Designing a nanobody against a Chloroflexota response regulator

The site on this response regulator, from a Chloroflexota bacterium, poses a mixed chemical problem. Its helices carry acidic side chains beside hydrophobic ones, while its strands offer arginines and backbone groups that can form hydrogen bonds. A binder must accommodate both charges as well as the nonpolar surface.

Target sequence: MRVTRYSVPEILVVEDDAAIRGLVTEVLRDDGYDVSEAANGVEALRVLGSHKPDLIVLDLMMPVMDGWTFVEECRRHKCCNEVPIVVTSASHDLPNTAERLRSYGVRTCLAKPFDVDGLLALVERYAPSAPAA

Starting nanobody: QVQLVESGGGLVQAGGSLRLSCTASGRTSGLVRMAWFRQAPGKEREFLATVRWALGITYYMDSVKGRFTISRDKGKNTVYLQMDSLKPEDTAVYYCTALIKGRWLEVYWGQGTQVTVSS

Folding the sequences together gives this model.
Amino acid sequence: MRVTRYSVPEILVVEDDAAIRGLVTEVLRDDGYDVSEAANGVEALRVLGSHKPDLIVLDLMMPVMDGWTFVEECRRHKCCNEVPIVVTSASHDLPNTAERLRSYGVRTCLAKPFDVDGLLALVERYAPSAPAA
Amino acid sequence: QVQLVESGGGLVQAGGSLRLSCTASGRTSGLVRMAWFRQAPGKEREFLATVRWALGITYYMDSVKGRFTISRDKGKNTVYLQMDSLKPEDTAVYYCTALIKGRWLEVYWGQGTQVTVSS
Repeated sequence: MRVTRYSVPEILVVEDDAAIRGLVTEVLRDDGYDVSEAANGVEALRVLGSHKPDLIVLDLMMPVMDGWTFVEECRRHKCCNEVPIVVTSASHDLPNTAERLRSYGVRTCLAKPFDVDGLLALVERYAPSAPAA
Repeated sequence: QVQLVESGGGLVQAGGSLRLSCTASGRTSGLVRMAWFRQAPGKEREFLATVRWALGITYYMDSVKGRFTISRDKGKNTVYLQMDSLKPEDTAVYYCTALIKGRWLEVYWGQGTQVTVSS
């Protein structure tokens, strides 16, 4: 019998809506990831102070500290400079959102409402759960 | 720790159908997805199709899309490959794989089952 082992990638999910955060977390954990959660940008910065995830899934519109402010702060403190970020947005102006994200070096935006297939495809692209054998 | 046993292979005429099964046993908690590969004599191993275990989301390579159908039965820890409209080019040993999450991500391989398609 043949087995190959890989480390489990960790995803930081930053989302203020507890129902959405719970669903995203469950879907990702079932798909081969470990998940850390944060309800806002302040909590997300606290997680980054303790360890570095393999990917951040970030909601732009949050109370306390929104996603835009979070990206500015984590870049300024250099605590997420090499961590890929996938941003979720309910914005109807996705081209304008994509342009602003490029100025921060974040090039991926997933429109809300998003389906599970779309989420999993983007997460796999930036933090693959396992290569094909 | 985990065993994969394929079955359902055999000899079939071109245009015919076969259904392969693969059952995972042992420490199968944390099963993330199962997949099918094949290897024809003298060729590299080829990925065919996969199914994500929790939600049943499937993906197919173009070479088999429309002819092969992957499905799963979570209660039996079994993945299936329904192969229709078989061609001599489909002749190969077919392998199933399982991706299992625990402290590590682990990929397991079955022993393979022979499929032979005669013209």

The structures, and every verdict on whether binding rises, falls or holds, are computed rather than measured. Numbering is sequential along each chain and follows no antibody scheme. Each design makes replacements in the current lead, the best binder so far.

1. After R52I and E106D, the binder is predicted to hold the target more tightly than the starting nanobody does. In CDR2, R52 forms a salt bridge with target D31 and touches L120, whereas isoleucine simply rests against D31. In CDR3, the shorter D106 keeps the salt bridge to target R5. Neither replacement can be credited alone, and both pass into the new lead.

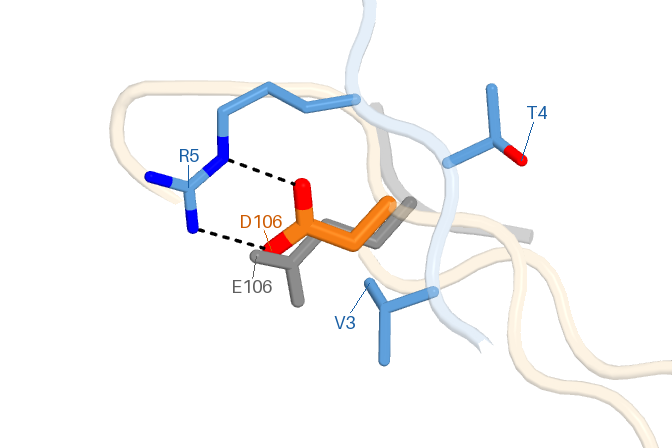
E106D beside target V3, T4 and R5, with the old side chain gray, the new one orange and target residues blue. Throughout, dashed lines are the polar contacts of just the one model drawn; a bond that most other predictions lack is treated as absent in the text.

2. The binder carrying R33K matches the current lead in predicted binding. Either side chain at this CDR1 position forms salt bridges with target D31 and E124, which suggests that positive charge is what matters here. The lead keeps R33.

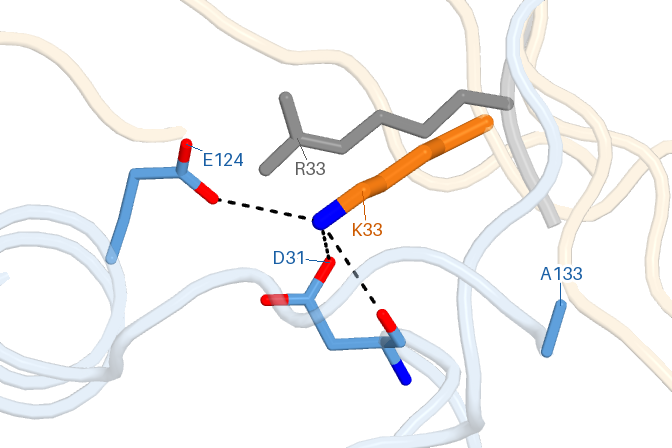
R33K with target D31, E124 and A133.

3. The computed read on V32K with M34V is a probable large loss in affinity. In CDR1, V32 lies against target D31 and G32, while M34 only grazes target A133. The variant has no reliable bound arrangement, so contacts cannot say which replacement is responsible. Both are dropped.

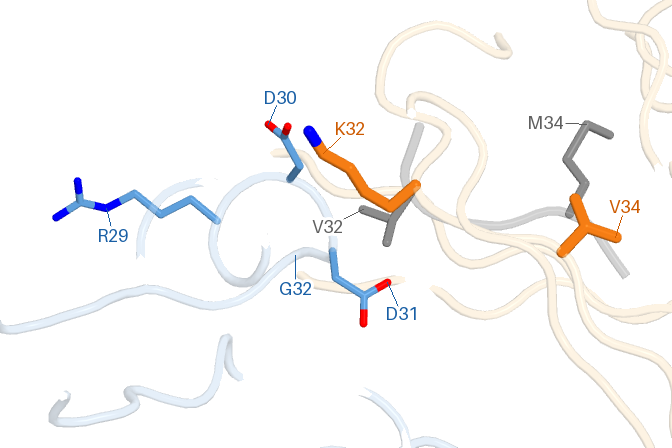
V32K and M34V near target R29, D30, D31 and G32.

4. With D106S and Y108D, the binder is expected to rank far below the current lead. In the lead's CDR3, D106 pairs with target R5, and Y108 covers target M1 and V3. The variant cannot be placed with confidence. Losing the charge pair, the aromatic contact or both may be the cause, and neither replacement is kept.

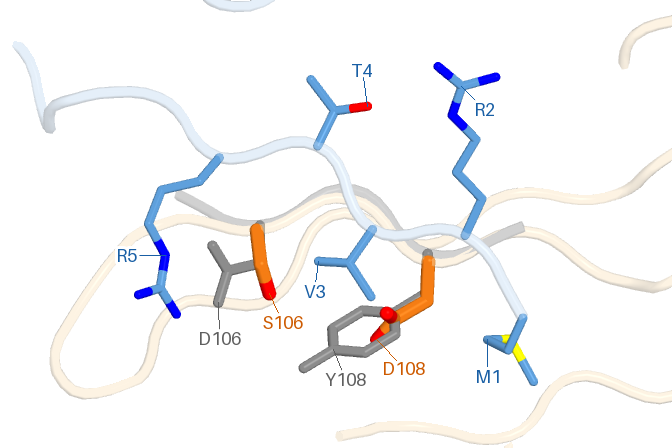
D106S and Y108D, laid onto the earlier design's pose, beside target M1 through R5.

5. If L99F is introduced, binding is predicted to improve. L99 in CDR3 scarcely reaches target A130 and A133, but phenylalanine settles against S129 and A130. Binder R33 also gains a hydrogen bond to target S129, and framework F47 meets target E124. The larger ring plausibly fills space beside the target's C-terminal loop. This design becomes the lead.

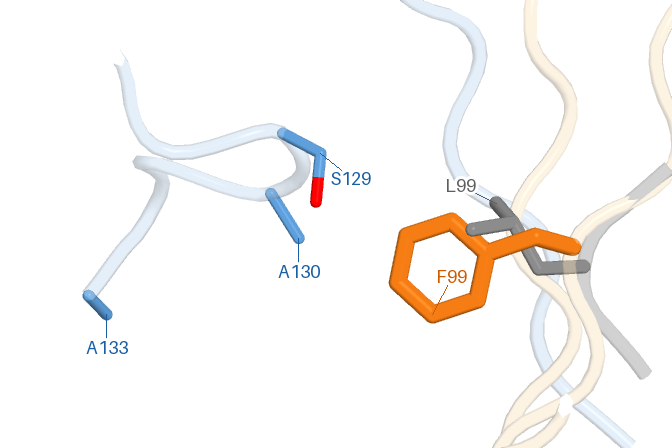
L99F with target S129, A130 and A133.

6. After L105A, the modelled hold on the target is far looser than the current lead's. L105 in CDR3 makes a backbone hydrogen bond with target Y6 and touches V8 and S129. Alanine could make the same bond, yet no dependable complex emerges, suggesting that the side chain's nonpolar bulk matters. L105 stays.

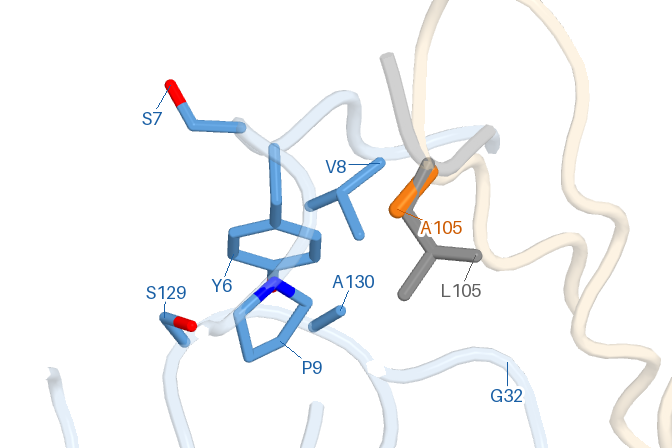
L105A among target Y6, V8, G32 and S129.

7. The binder carrying F99A falls far short of the current lead in predicted binding. The ring's contacts with target S129 and A130 vanish, and alanine finds no lasting partner. The hydrogen bond from binder R33 to target S129 goes too. Alanine, leucine and phenylalanine together suggest that this position needs reach, and F99 is retained.

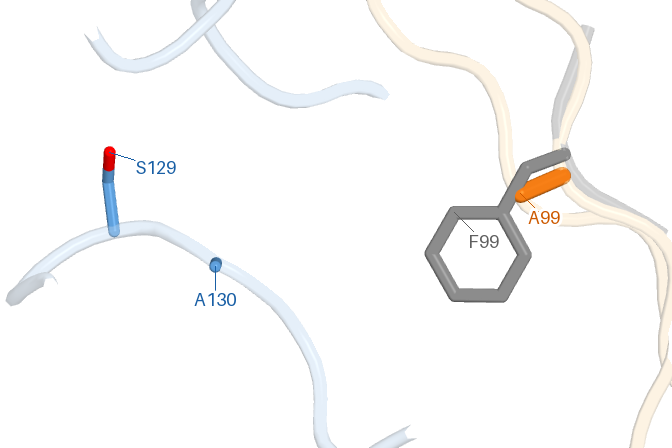
F99A beside target S129 and A130.

8. For I52R with D106E, the prediction is a large loss in affinity. These replacements restore the starting residues where I52 touches target D30 and D31 and D106 pairs with target R5. The variant has no trustworthy placement. The result agrees in direction with the first design, but again leaves the two positions unseparated. The lead is unchanged.

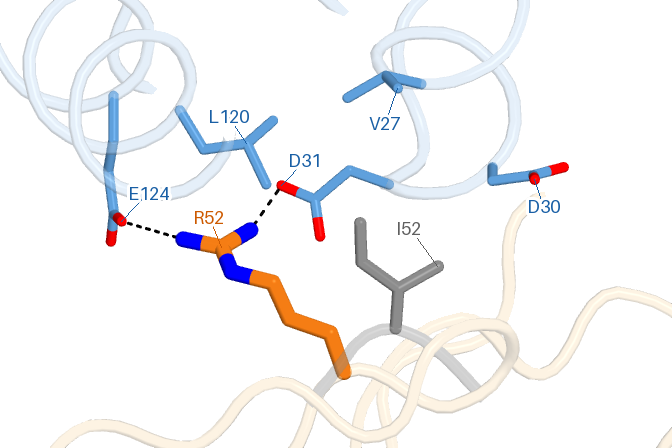
I52R near target D30, D31, L120 and E124.

9. With I52R and W104E, the binder is expected to rank far below the current lead. I52 lies against target D30 and D31, and W104 in CDR3 against target R5 and S7. Each new charge looks complementary to its surroundings, yet no convincing complex results. Charge pairing may not repay the lost packing, though the blame cannot be divided. Both are discarded.

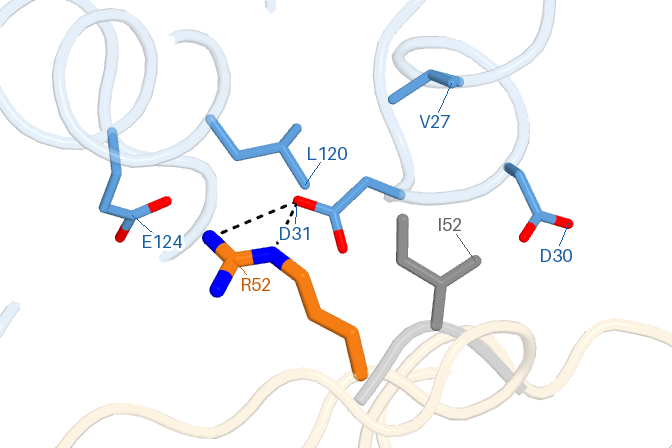
I52R with target V27, D30 and D31.

10. If Y59Q is introduced, binding is predicted to weaken greatly. Y59 in CDR2 hydrogen-bonds to target D31 and lies against D117, L120, A121 and E124, spanning two helical stretches. Glutamine merely brushes L120 and A121. A flexible amide apparently cannot stand in for the broad ring and its hydroxyl, so Y59 stays.

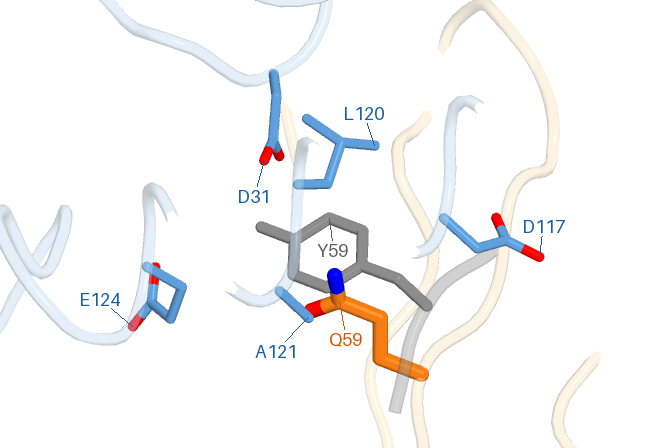
Y59Q with target D31, D117, L120, A121 and E124.

11. After L105I, the binder is predicted to grip the target more tightly than the current lead does. Isoleucine keeps the backbone bond to target Y6 and the contact with V8, but leaves S129. Framework F37 now touches target A130, and framework R45 hydrogen-bonds to that residue's backbone. Beta-branched residues favor extended strands, which may help here. This design becomes the lead.

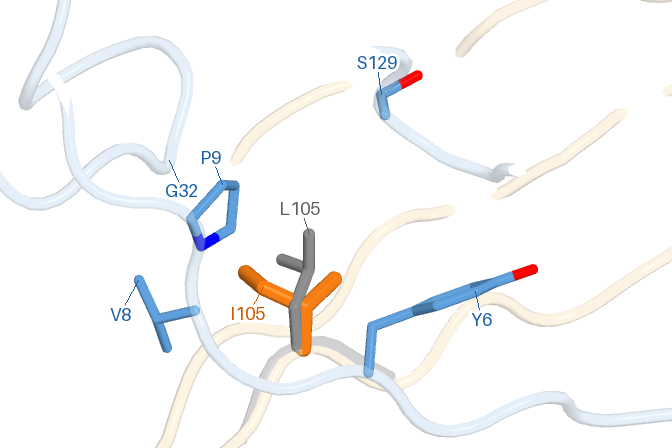
L105I beside target Y6, V8 and S129.

12. The binder carrying L55Y is predicted to underperform the current lead by a wide margin. L55 in CDR2 touches target D30, and tyrosine keeps that contact, adds a hydrogen bond to D30 and reaches V27. Elsewhere, however, binder R33 loses its bond to target S129, and binder F37 and R45 lose their links to target A130. The local gain may come at the price of shifting the whole binder. L55 is kept.

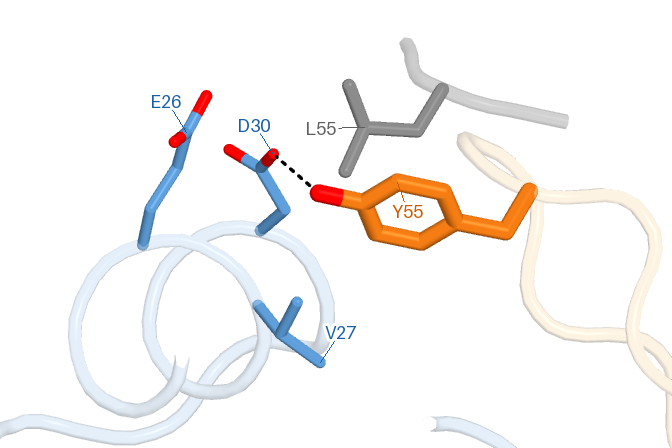
L55Y beside target E26, V27 and D30.

13. The computed read on Y59N is a probable steep drop in affinity. Tyrosine's hydrogen bond to target D31 and its packing around L120 and A121 disappear, and asparagine makes no persistent contact. As with glutamine, an amide seems unable to span this surface. The lead retains Y59.

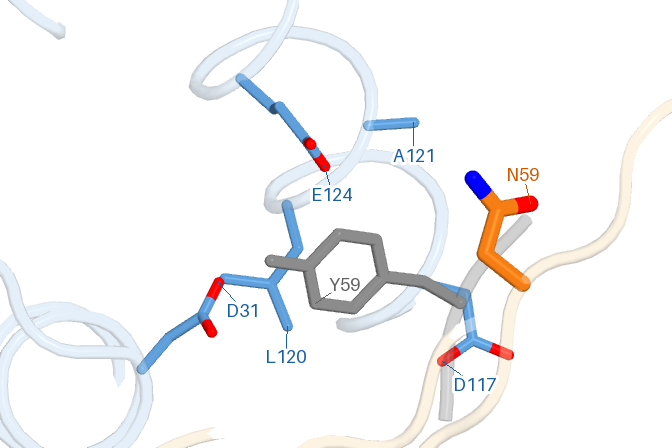
Y59N with target D31, D117, L120, A121 and E124.

14. With I52R and W104E, now on the lead containing I105, the binder again ranks far lower in predicted binding. I52 rests on target D30 and D31, and W104 on target R5, while the variant has no reliable placement. I105 evidently does not rescue the pair, which is set aside.

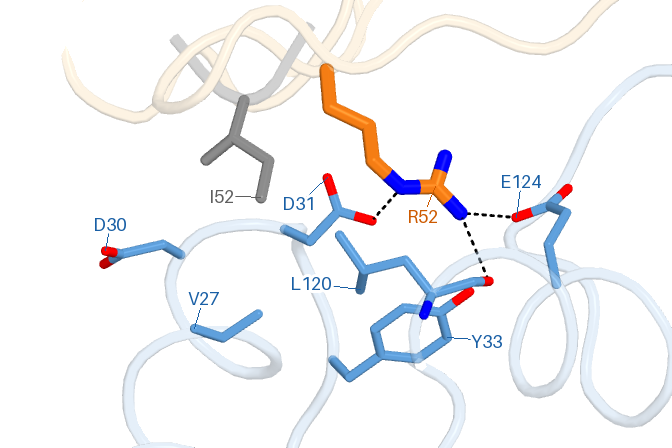
I52R near target D30, D31, Y33 and L120.

15. If I105Y is introduced, binding is expected to weaken sharply. I105 pairs with the backbone of target Y6 and sits against V8, whereas the tyrosine variant yields no credible complex. Since alanine also fares poorly, the space probably suits a medium aliphatic side chain. I105 stays.

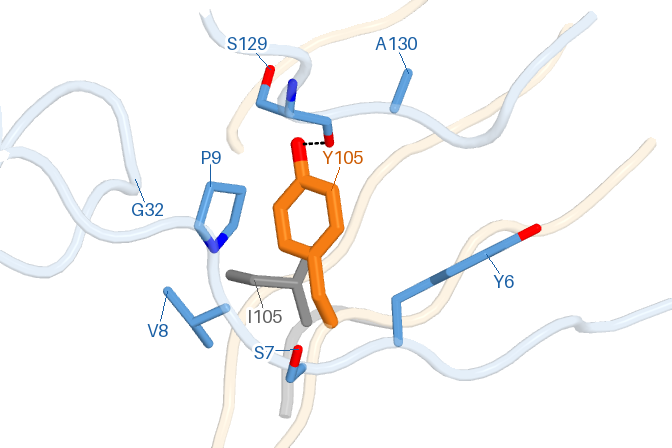
I105Y among target Y6, V8, P9 and S129.

16. After V107L, the binder is predicted to hold on far more loosely than the current lead. V107 in CDR3 makes a backbone hydrogen bond with target T4 and leans on Y6. The variant cannot be positioned reliably. Leucine is longer and lacks beta branching, so it may disturb the strand pairing. V107 is kept.

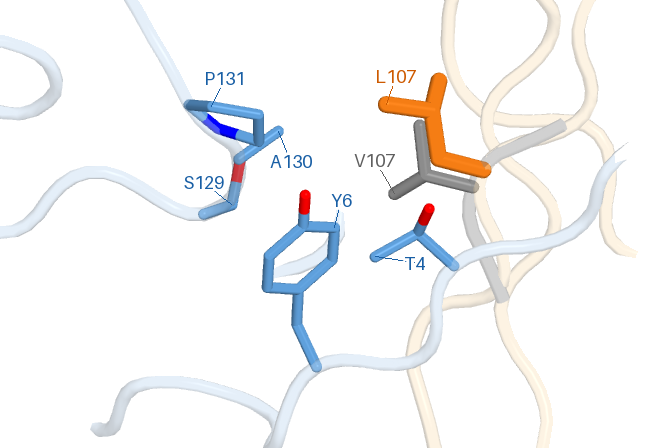
V107L with target T4, Y6, A130 and P131.

The best design overall is design 11, which carries R52I, L99F, L105I and E106D. It is predicted to bind far better than the starting nanobody, and its interface is modelled with confidence.

Final sequence: QVQLVESGGGLVQAGGSLRLSCTASGRTSGLVRMAWFRQAPGKEREFLATVIWALGITYYMDSVKGRFTISRDKGKNTVYLQMDSLKPEDTAVYYCTAFIKGRWIDVYWGQGTQVTVSS

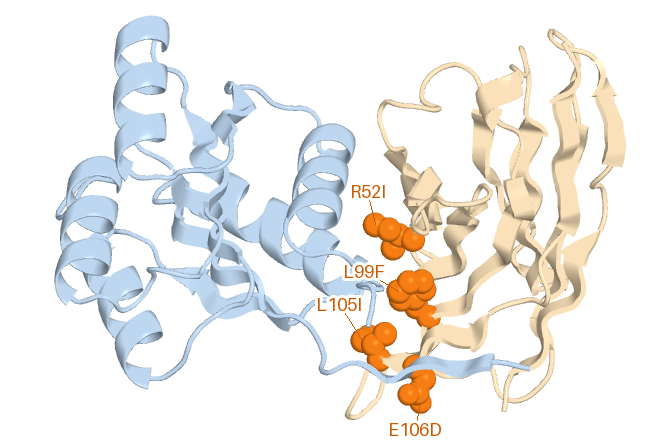
The whole final complex, with the target pale blue, the binder pale orange and side chains that differ from the start as orange spheres.

For this target, the predictions favor a binder that pairs with the N-terminal strand, with binder I105, V107 and W109 bonding backbone to backbone with target Y6, T4 and R2. Beta-branched aliphatic side chains do best at 105 and 107. Binder position 99 favors a large ring against target S129 and A130. Facing the acidic helices, the predictions favor tyrosine at 59 and accept either arginine or lysine at 33. Binder I52 and D106 are supported only as a pair, and the case for keeping V32, M34, W104 and Y108 also rests on combined replacements.

The predictions argue against alanine at 99 or 105, amides at 59, tyrosine at 55 or 105, and leucine at 107. They also discourage trading a packing residue for a charge merely because an opposite charge lies nearby.